Binder mutations against a Parapedobacter YdhG-like protein

The target is a YdhG-like domain-containing protein from Parapedobacter.

Target sequence: MESAKKTSFNNVDEYLASVADAKQRSILERVRTTIKRTVPDAEETISYQMPAYRYHGILLYFAAWKNHWGLYPASNSIKETFRDELAHYKQTKGAIQFPWDDPFPDALLIKLIKKRVEENRTATQVNGAANFKTKK

Starting binder: MTFEAVAKAFSELKLHPEENLRENVLKIVDMIYEFVGELRHRHPHGDFNDKQRRQLEELFIFAIFMALLADENGDDDLVKRTKEALDVVLQ

The predicted pose of the binder on its target:
């Protein structure tokens, strides 16, 4: 975590405060606000020194990197469903990278969050958390 | 292998990500293989309980983060190794 001066955080407020660059901090505040608005019942915490959200299991993590912020996890189903919308973002397996200098992806982020909610509800109903849809 | 051991190793990596990155990531990858392999051997049809499902979800997050660290460090082989770990977790 290059942008953080403090490496141990008790809550997301502390994590965000540690992001020295004001533009980056503002972007991450917006990520946080979007998640909380979209899923008001999600539990917000710090897990492995990253902002973490739980809603019927792991909902999302986000984190600051030198050249981007990242969103995790991004299932194969998410990548297939939003293939065109994600085409210009760098993607690793399970992750999407959003450059700091790109326009904030308001609509897409909401769609990604909602898809994660749907995935968690489906896994809960069929009793399978490892159901990240690898067989589709 | 216990989940707590894997989680502790990952927590140490997060505290000092630039120190011996390759060695520490490969160690954690091997620990993930061992944990998941044993778990799936006991549950060949994927009938995991809530605790086991949460553990697999967290291992997935560990592997994602390690792949990002490897990529930022420019270590293409390590990126490949961490992506393979993701595949094992997702099976």
């Amino acid at each position: 975590m290059e942008s953080a001066k403090k490496t141990s955080f008790n809550n997301v407020d502390e994590y965000l405060a540690s992001v020295a660059d004001a533009k980056q901090r503002s972007i991450l505040e917006r990520v946080r606000t979007t998640i909380k608005r979209t899923v008001p019942d999600a539990e917000e915490t710090i897990s492995y020194q990253m902002p973490a959200y739980r809603y019927h299991g792991i909902l999302l993590y986000f984190a600051a990197w030198k050249n981007h912020w990242g969103l995790y996890p991004a299932s194969n189903s998410i990548k297939e469903t939003f293939r065109d919308e994600l085409a210009h973002y760098k993607q690793t397996k399970g992750a999407i990278q959003f450059p700091w200098d790109d326009p904030f992806p308001d609509a897409l982020l909401i769609k990604l969050i909602k898809k994660r909610v749907e995935e968690n509800r489906t896994a809960t109903q069929v009793n399978g958390a490892a159901n990240f849809k690898t067989k589709k | 292998m216990t989940f707590e051991a894997v989680a502790k190793a990952f927590s140490e990596l997060k505290l000092h990500p630039e120190e011996n990155l390759r060695e520490n990531v490969l160690k954690i990858v091997d620990m993930i293989y061992e944990f998941v392999g044993e778990l799936r051997h006991r549950h060949p049809h994927g009938d995991f309980n809530d605790k086991q499902r949460r553990q697999l979800e967290e291992l997935f997050i560990f592997a994602i983060f390690m792949a990002l660290l490897a990529d930022e460090n420019g270590d293409d082989d390590l990126v490949k190794r961490t992506k393979e770990a993701l595949d094992v977790v997702l099976q």

Every structure and outcome here reflects how a prediction model sees the interface, and none comes from an experiment.

1. Q: What does R53Y do in helix 3 of the starting binder, which has no reliably modelled position on the target? A: It is predicted to impair binding. The variant cannot be placed reliably either, so no contact explains the result. The starting binder remains the current lead.

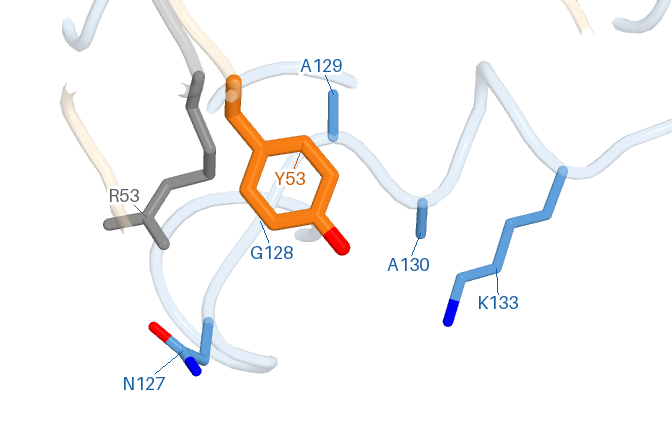
R53Y near target A129, A130 and K133, with the old side chain gray, the new one orange and target residues blue. Dashes in these pictures mark polar contacts in a single prediction; a bond that most other predictions lack is treated as absent in the text.

2. Q: How do D50L and E57P fare together, at two helix 3 positions without established contacts? A: Predicted affinity falls, and both are dropped. The placement stays uncertain. Proline may disrupt the helix, but this step cannot separate the two mutations.

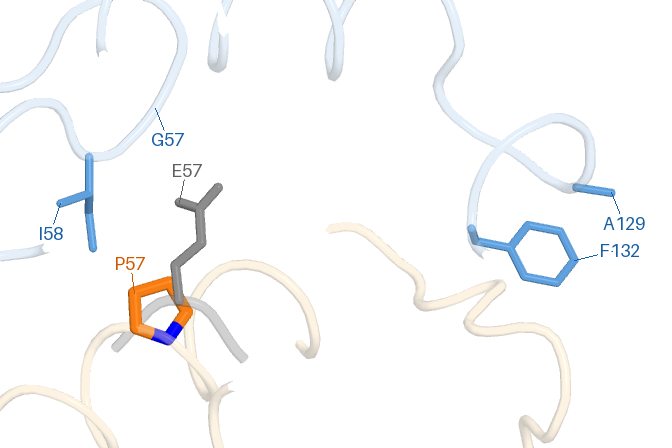
E57P with target I58, A129 and F132.

3. Q: What about E58W, which puts a bulky ring at another helix 3 position with unknown partners? A: The modelled interaction gets weaker. Without a dependable picture of the complex, the cause remains open.

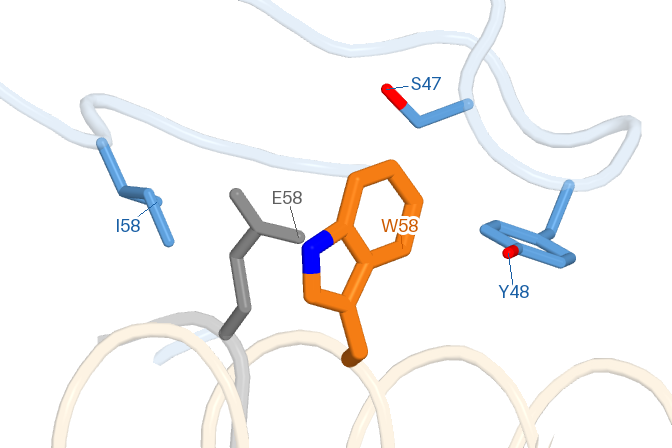
E58W with target S47, Y48 and I58.

4. Q: Binder A7, in helix 1, also has no established contacts. What follows from A7F? A: Predicted affinity falls. The binder still has no settled position from which to infer a reason, and the current lead is unchanged.

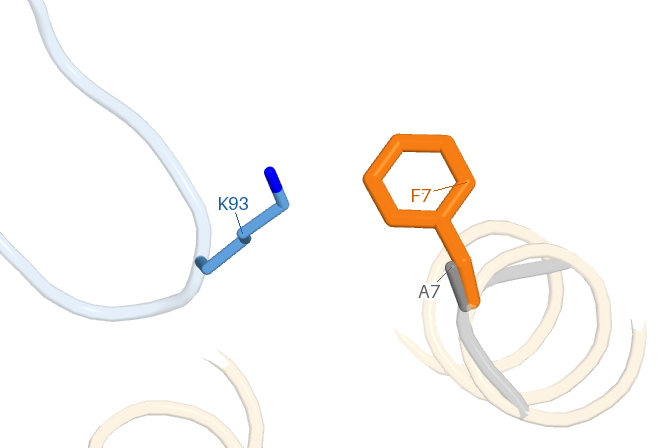
A7F near target K93, with the old binder laid onto the new pose.

5. Q: What happens when F65V shrinks a helix 3 side chain whose partners are likewise unknown? A: Predicted affinity rises sharply, and this variant becomes the current lead. The binder now has a defined position, with V65 against target M50, W65 and Y72. Valine probably fits a hydrophobic patch that is too tight for phenylalanine.

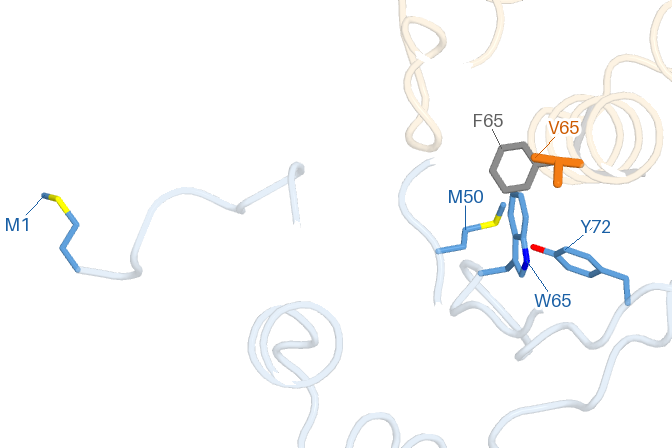
F65V with target M50, W65 and Y72.

6. Q: In helix 3, binder E58 hydrogen-bonds to target Y48. What does E58S do? A: It is predicted to impair binding and is set aside. Serine keeps the hydrogen bond and rests against Y48, while binder L15 loses contact with target Q49. That loss, or the missing negative charge, may be responsible.

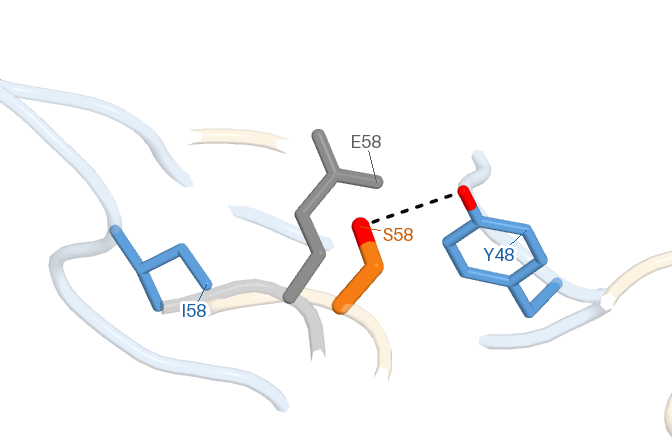
E58S with target Y48 and I58.

7. Q: Binder E72, in helix 3, lies against target W65 and hydrogen-bonds to the backbone of target K66. How does E72D compare? A: The modelled interaction gets weaker, so E72 stays. Aspartate holds no consistent contact, suggesting that it is too short to reach. Binder L15 and F60 also lose touch with target Q49 and F132, respectively.

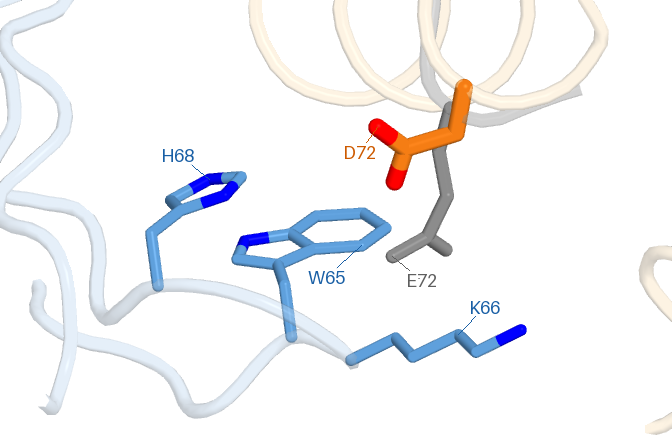
E72D with target W65, K66 and H68.

8. Q: Binder L68, in helix 3, sits against target W65, Y72, A95 and Q97. What comes of introducing a charge with L68D? A: The modelled interaction gets much stronger, making this the current lead. Aspartate hydrogen-bonds to target H68, Y72 and Q97 and still touches A95, so it probably satisfies polar groups that leucine cannot. The binder also shifts: its F10 meets target M50, and its K14 meets target Q49 and W65. Binder E58 gives up its hydrogen bond to target Y48, and binder D87 its salt bridge to target K93.

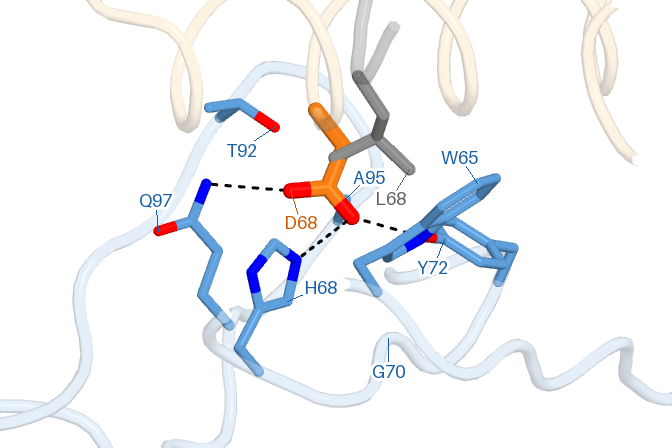
L68D with target H68, Y72, A95 and Q97.

9. Q: Binder L15 in helix 1 touches target F9 and Q49, while binder I61 in helix 3 touches target I58, Y61 and P73. What do L15S and I61V do together? A: Predicted affinity falls steeply, and neither is kept. Serine only grazes target T7 and Q49, and valine retains just Y61. Polar contacts rearrange elsewhere, and binder L56 and E57 leave target F132. Reduced hydrophobic packing is the likely cause, though each mutation's share is unknown.

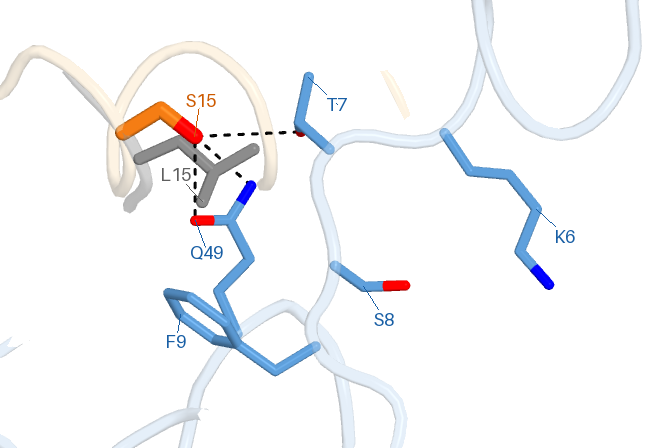
L15S with target T7, F9 and Q49.

10. Q: Binder K14 in helix 1 contacts target Q49, M50 and W65. Binder E58 now touches target Y48, forms a salt bridge with target R54 and hydrogen-bonds to target Y61. What about K14I with E58D? A: The pair is predicted to improve binding and joins the current lead. Isoleucine keeps lysine's partners, while aspartate stays against Y48 and trades the R54 and Y61 links for a hydrogen bond to it. A nonpolar residue may suit M50 and W65 better, but either mutation could supply the gain.

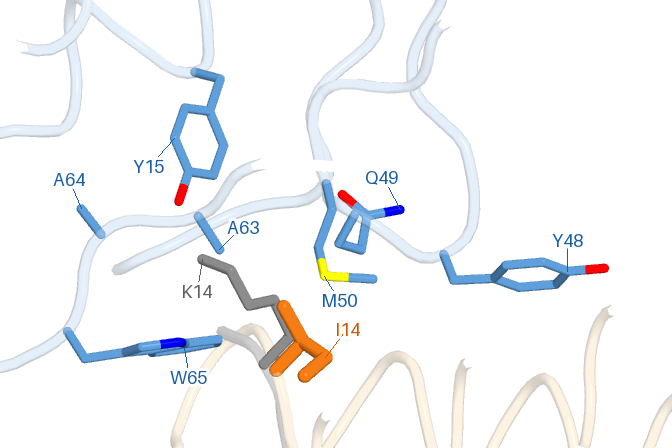
K14I with target Q49, M50 and W65.

11. Q: Binder I64, in helix 3, rests on target Y72, P73, K93 and G94. How does I64Y fare? A: Predicted affinity is about the same, and I64 is retained. Tyrosine keeps all those partners except Y72, with a few contact changes elsewhere. This surface seems to accept a larger side chain without rewarding it.

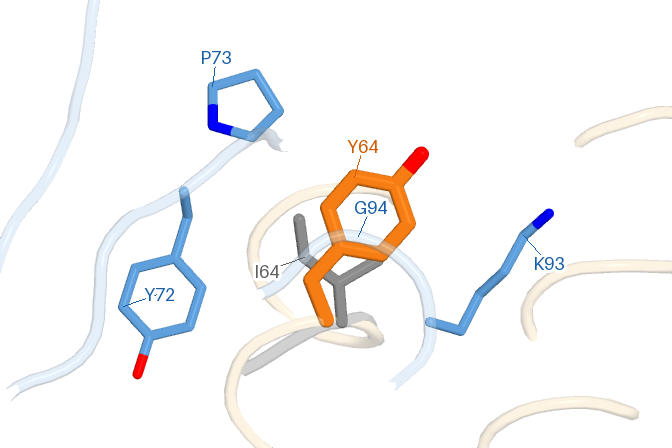
I64Y with target Y72, P73, K93 and G94.

12. Q: Binder R53 only brushes target A129 and F132, whereas binder D68 hydrogen-bonds to target H68, Y72 and Q97. What results from R53V plus D68H? A: The modelled interaction gets weaker, and the current lead stands. Valine settles against target F132. The new histidine touches target W65, Y72 and Q97 but hydrogen-bonds only to Y72. The thinner polar network is a plausible cause, although valine may contribute.

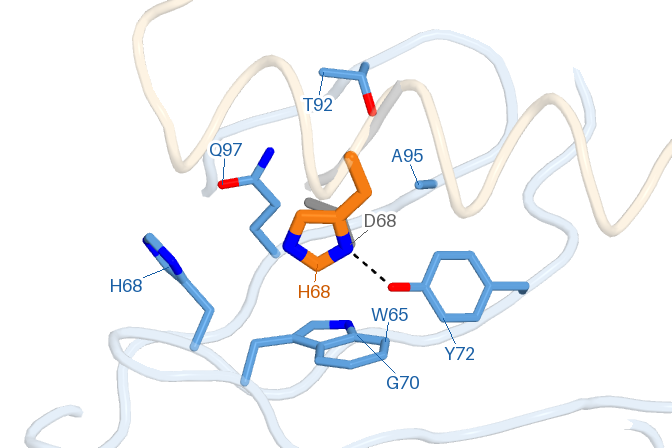
D68H with target W65, H68, Y72 and Q97.

13. Q: Binder loop residue E18 lightly touches target K66. What if E18D accompanies D68E, lengthening the acid that bonds to target H68, Y72 and Q97? A: Together they are predicted to impair binding, so neither carries forward. D18 remains marginal, while E68 hydrogen-bonds to target W65, H68 and Y72 and merely touches Q97. Binder I64 loses target K93, and binder E72 loses its bond to the target H68 backbone. The longer acid may fit less well, though it is not tested alone.

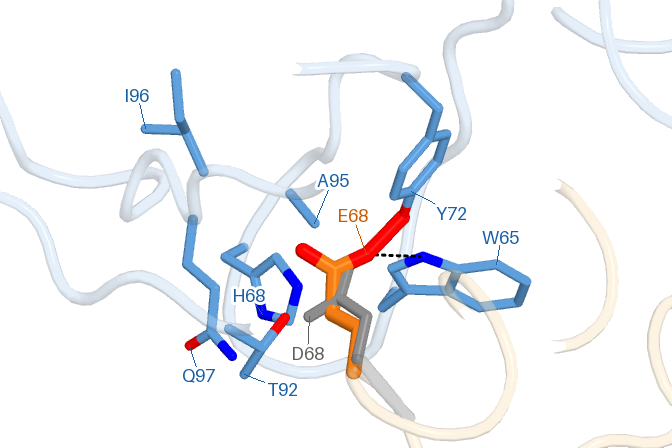
D68E with target W65, H68, Y72 and Q97.

14. Q: Binder L15 now lies against target T7, S8, F9 and Q49. What does L15R change? A: The modelled interaction holds roughly steady, and leucine stays. Arginine touches T7, F9 and Q49 and hydrogen-bonds to the T7 backbone. Its long carbon stem probably substitutes for leucine.

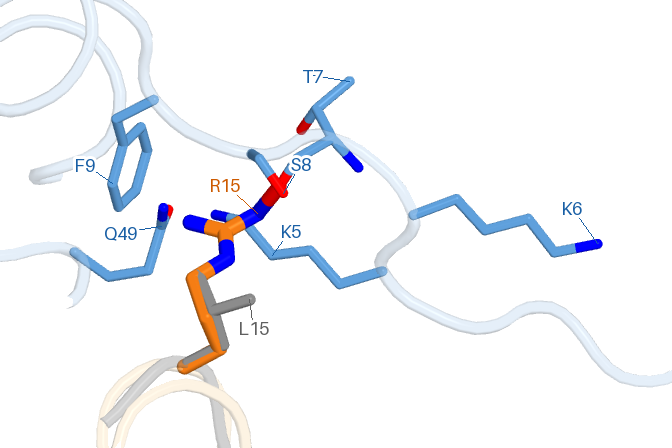
L15R with target T7, S8, F9 and Q49.

15. Q: How does L15K fare against those same target residues? A: Predicted affinity hardly moves, leaving the current lead in place. Lysine hydrogen-bonds to target S8 and touches Q49, while binder L90 loses target F132. The new bond may offset the reduced packing.

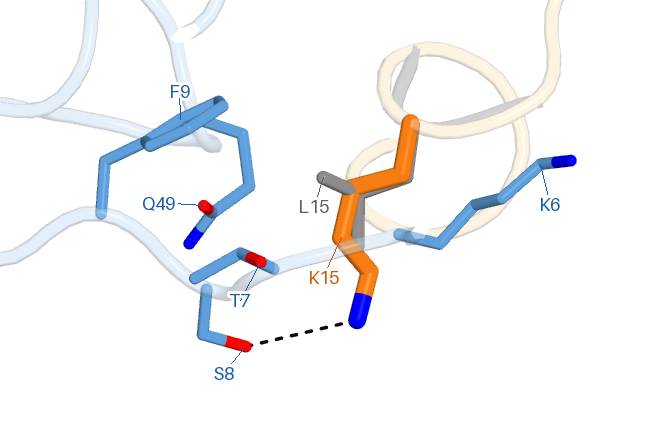
L15K with target S8, F9 and Q49.

16. Q: Binder E72 now lies along target K66, N67 and H68, hydrogen-bonding to their backbones and the H68 side chain. What does removing its charge with E72Q do? A: Predicted binding is essentially unchanged, and E72 is kept. Glutamine touches the same residues, retaining bonds to the N67 backbone and H68 side chain. Alongside E72D in an earlier pose, this suggests that reach matters more than charge.

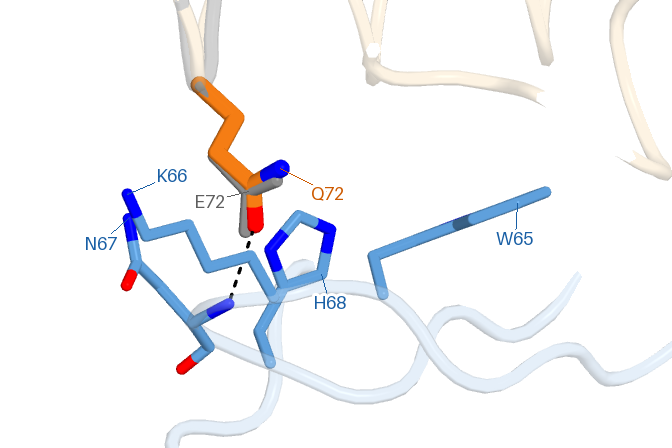
E72Q with target K66, N67 and H68.

17. Q: Binder F3, in helix 1, scarcely reaches target Y48. What does the hydroxyl of F3Y do? A: The modelled interaction is about as strong as before, so the mutation is not adopted. Tyrosine hydrogen-bonds to Y48, but at the edge of the interface that may simply replace a bond to water.

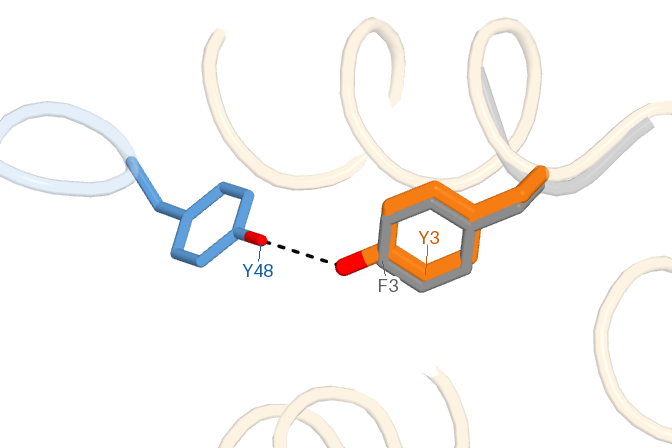
F3Y with target Y48.

18. Q: Binder R53 skims target A129 and F132, and binder I64 covers target Y72, P73, K93 and G94. How do R53I and I64D perform together? A: Predicted affinity falls, and both are discarded. I53 rests against A129 and F132, but D64 keeps only G94. Binder I61 gains target Y72, while binder L90 loses target F132. Placing a short acid on a largely nonpolar surface is the likelier cause, though the pairing leaves doubt.

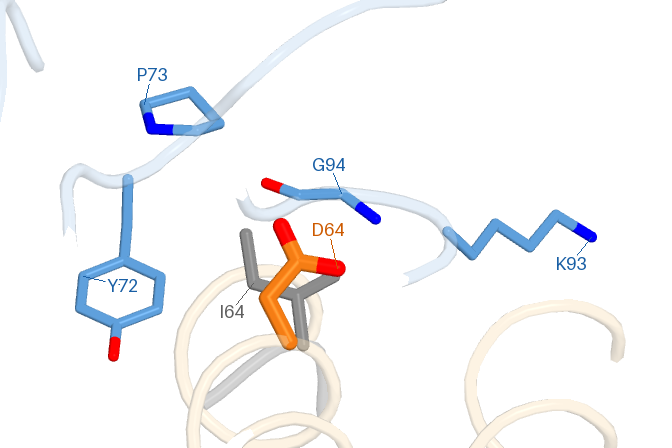
I64D with target Y72, P73, K93 and G94.

19. Q: What does R53H do alone, given arginine's faint contact with target A129 and F132? A: Predicted affinity stays about level, and R53 remains. Histidine makes no lasting target contact, suggesting that this position contributes little to the current lead's interface.

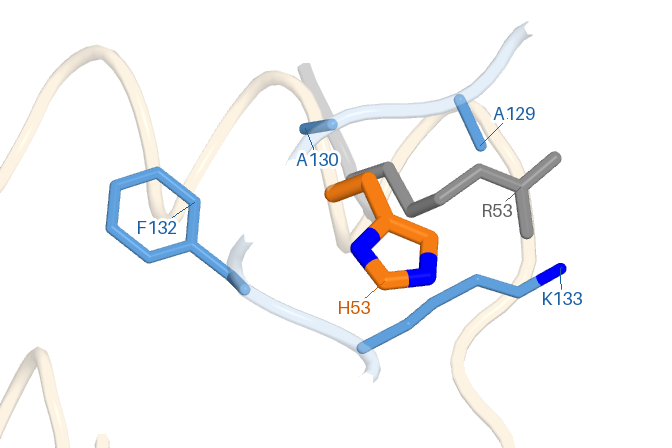
R53H with target A129, F132 and K133.

The best design overall is the one from step 10, carrying K14I, E58D, F65V and L68D. Its interface is confidently modelled, and its predicted binding is far stronger than the starting binder's.

Final binder: MTFEAVAKAFSELILHPEENLRENVLKIVDMIYEFVGELRHRHPHGDFNDKQRRQLEDLFIFAIVMADLADENGDDDLVKRTKEALDVVLQ

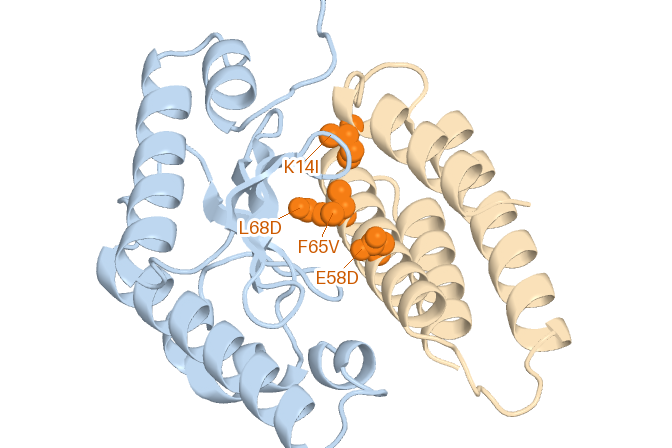
The whole final complex, with the target pale blue, the binder pale orange and side chains that differ from the start as orange spheres.

Against this target, the predictions favor an interface carried by binder helix 3 and supported by helix 1. The clearest preferences are a small hydrophobic residue at binder position 65, facing target M50, W65 and Y72, and aspartate at 68, bonding to target H68, Y72 and Q97. Binder position 72 appears to need the reach of glutamate or glutamine.

Evidence drawn partly from paired mutations favors isoleucine at binder position 14 with aspartate at 58, isoleucine at 61, and isoleucine or tyrosine at 64. Position 15 accepts leucine, arginine or lysine. The predictions argue against phenylalanine at 65, serine at 58 and aspartate at 72. Less certainly, they also disfavor histidine or glutamate at 68 and aspartate at 64. Shortening binder positions 15 and 61 together carries the largest predicted penalty.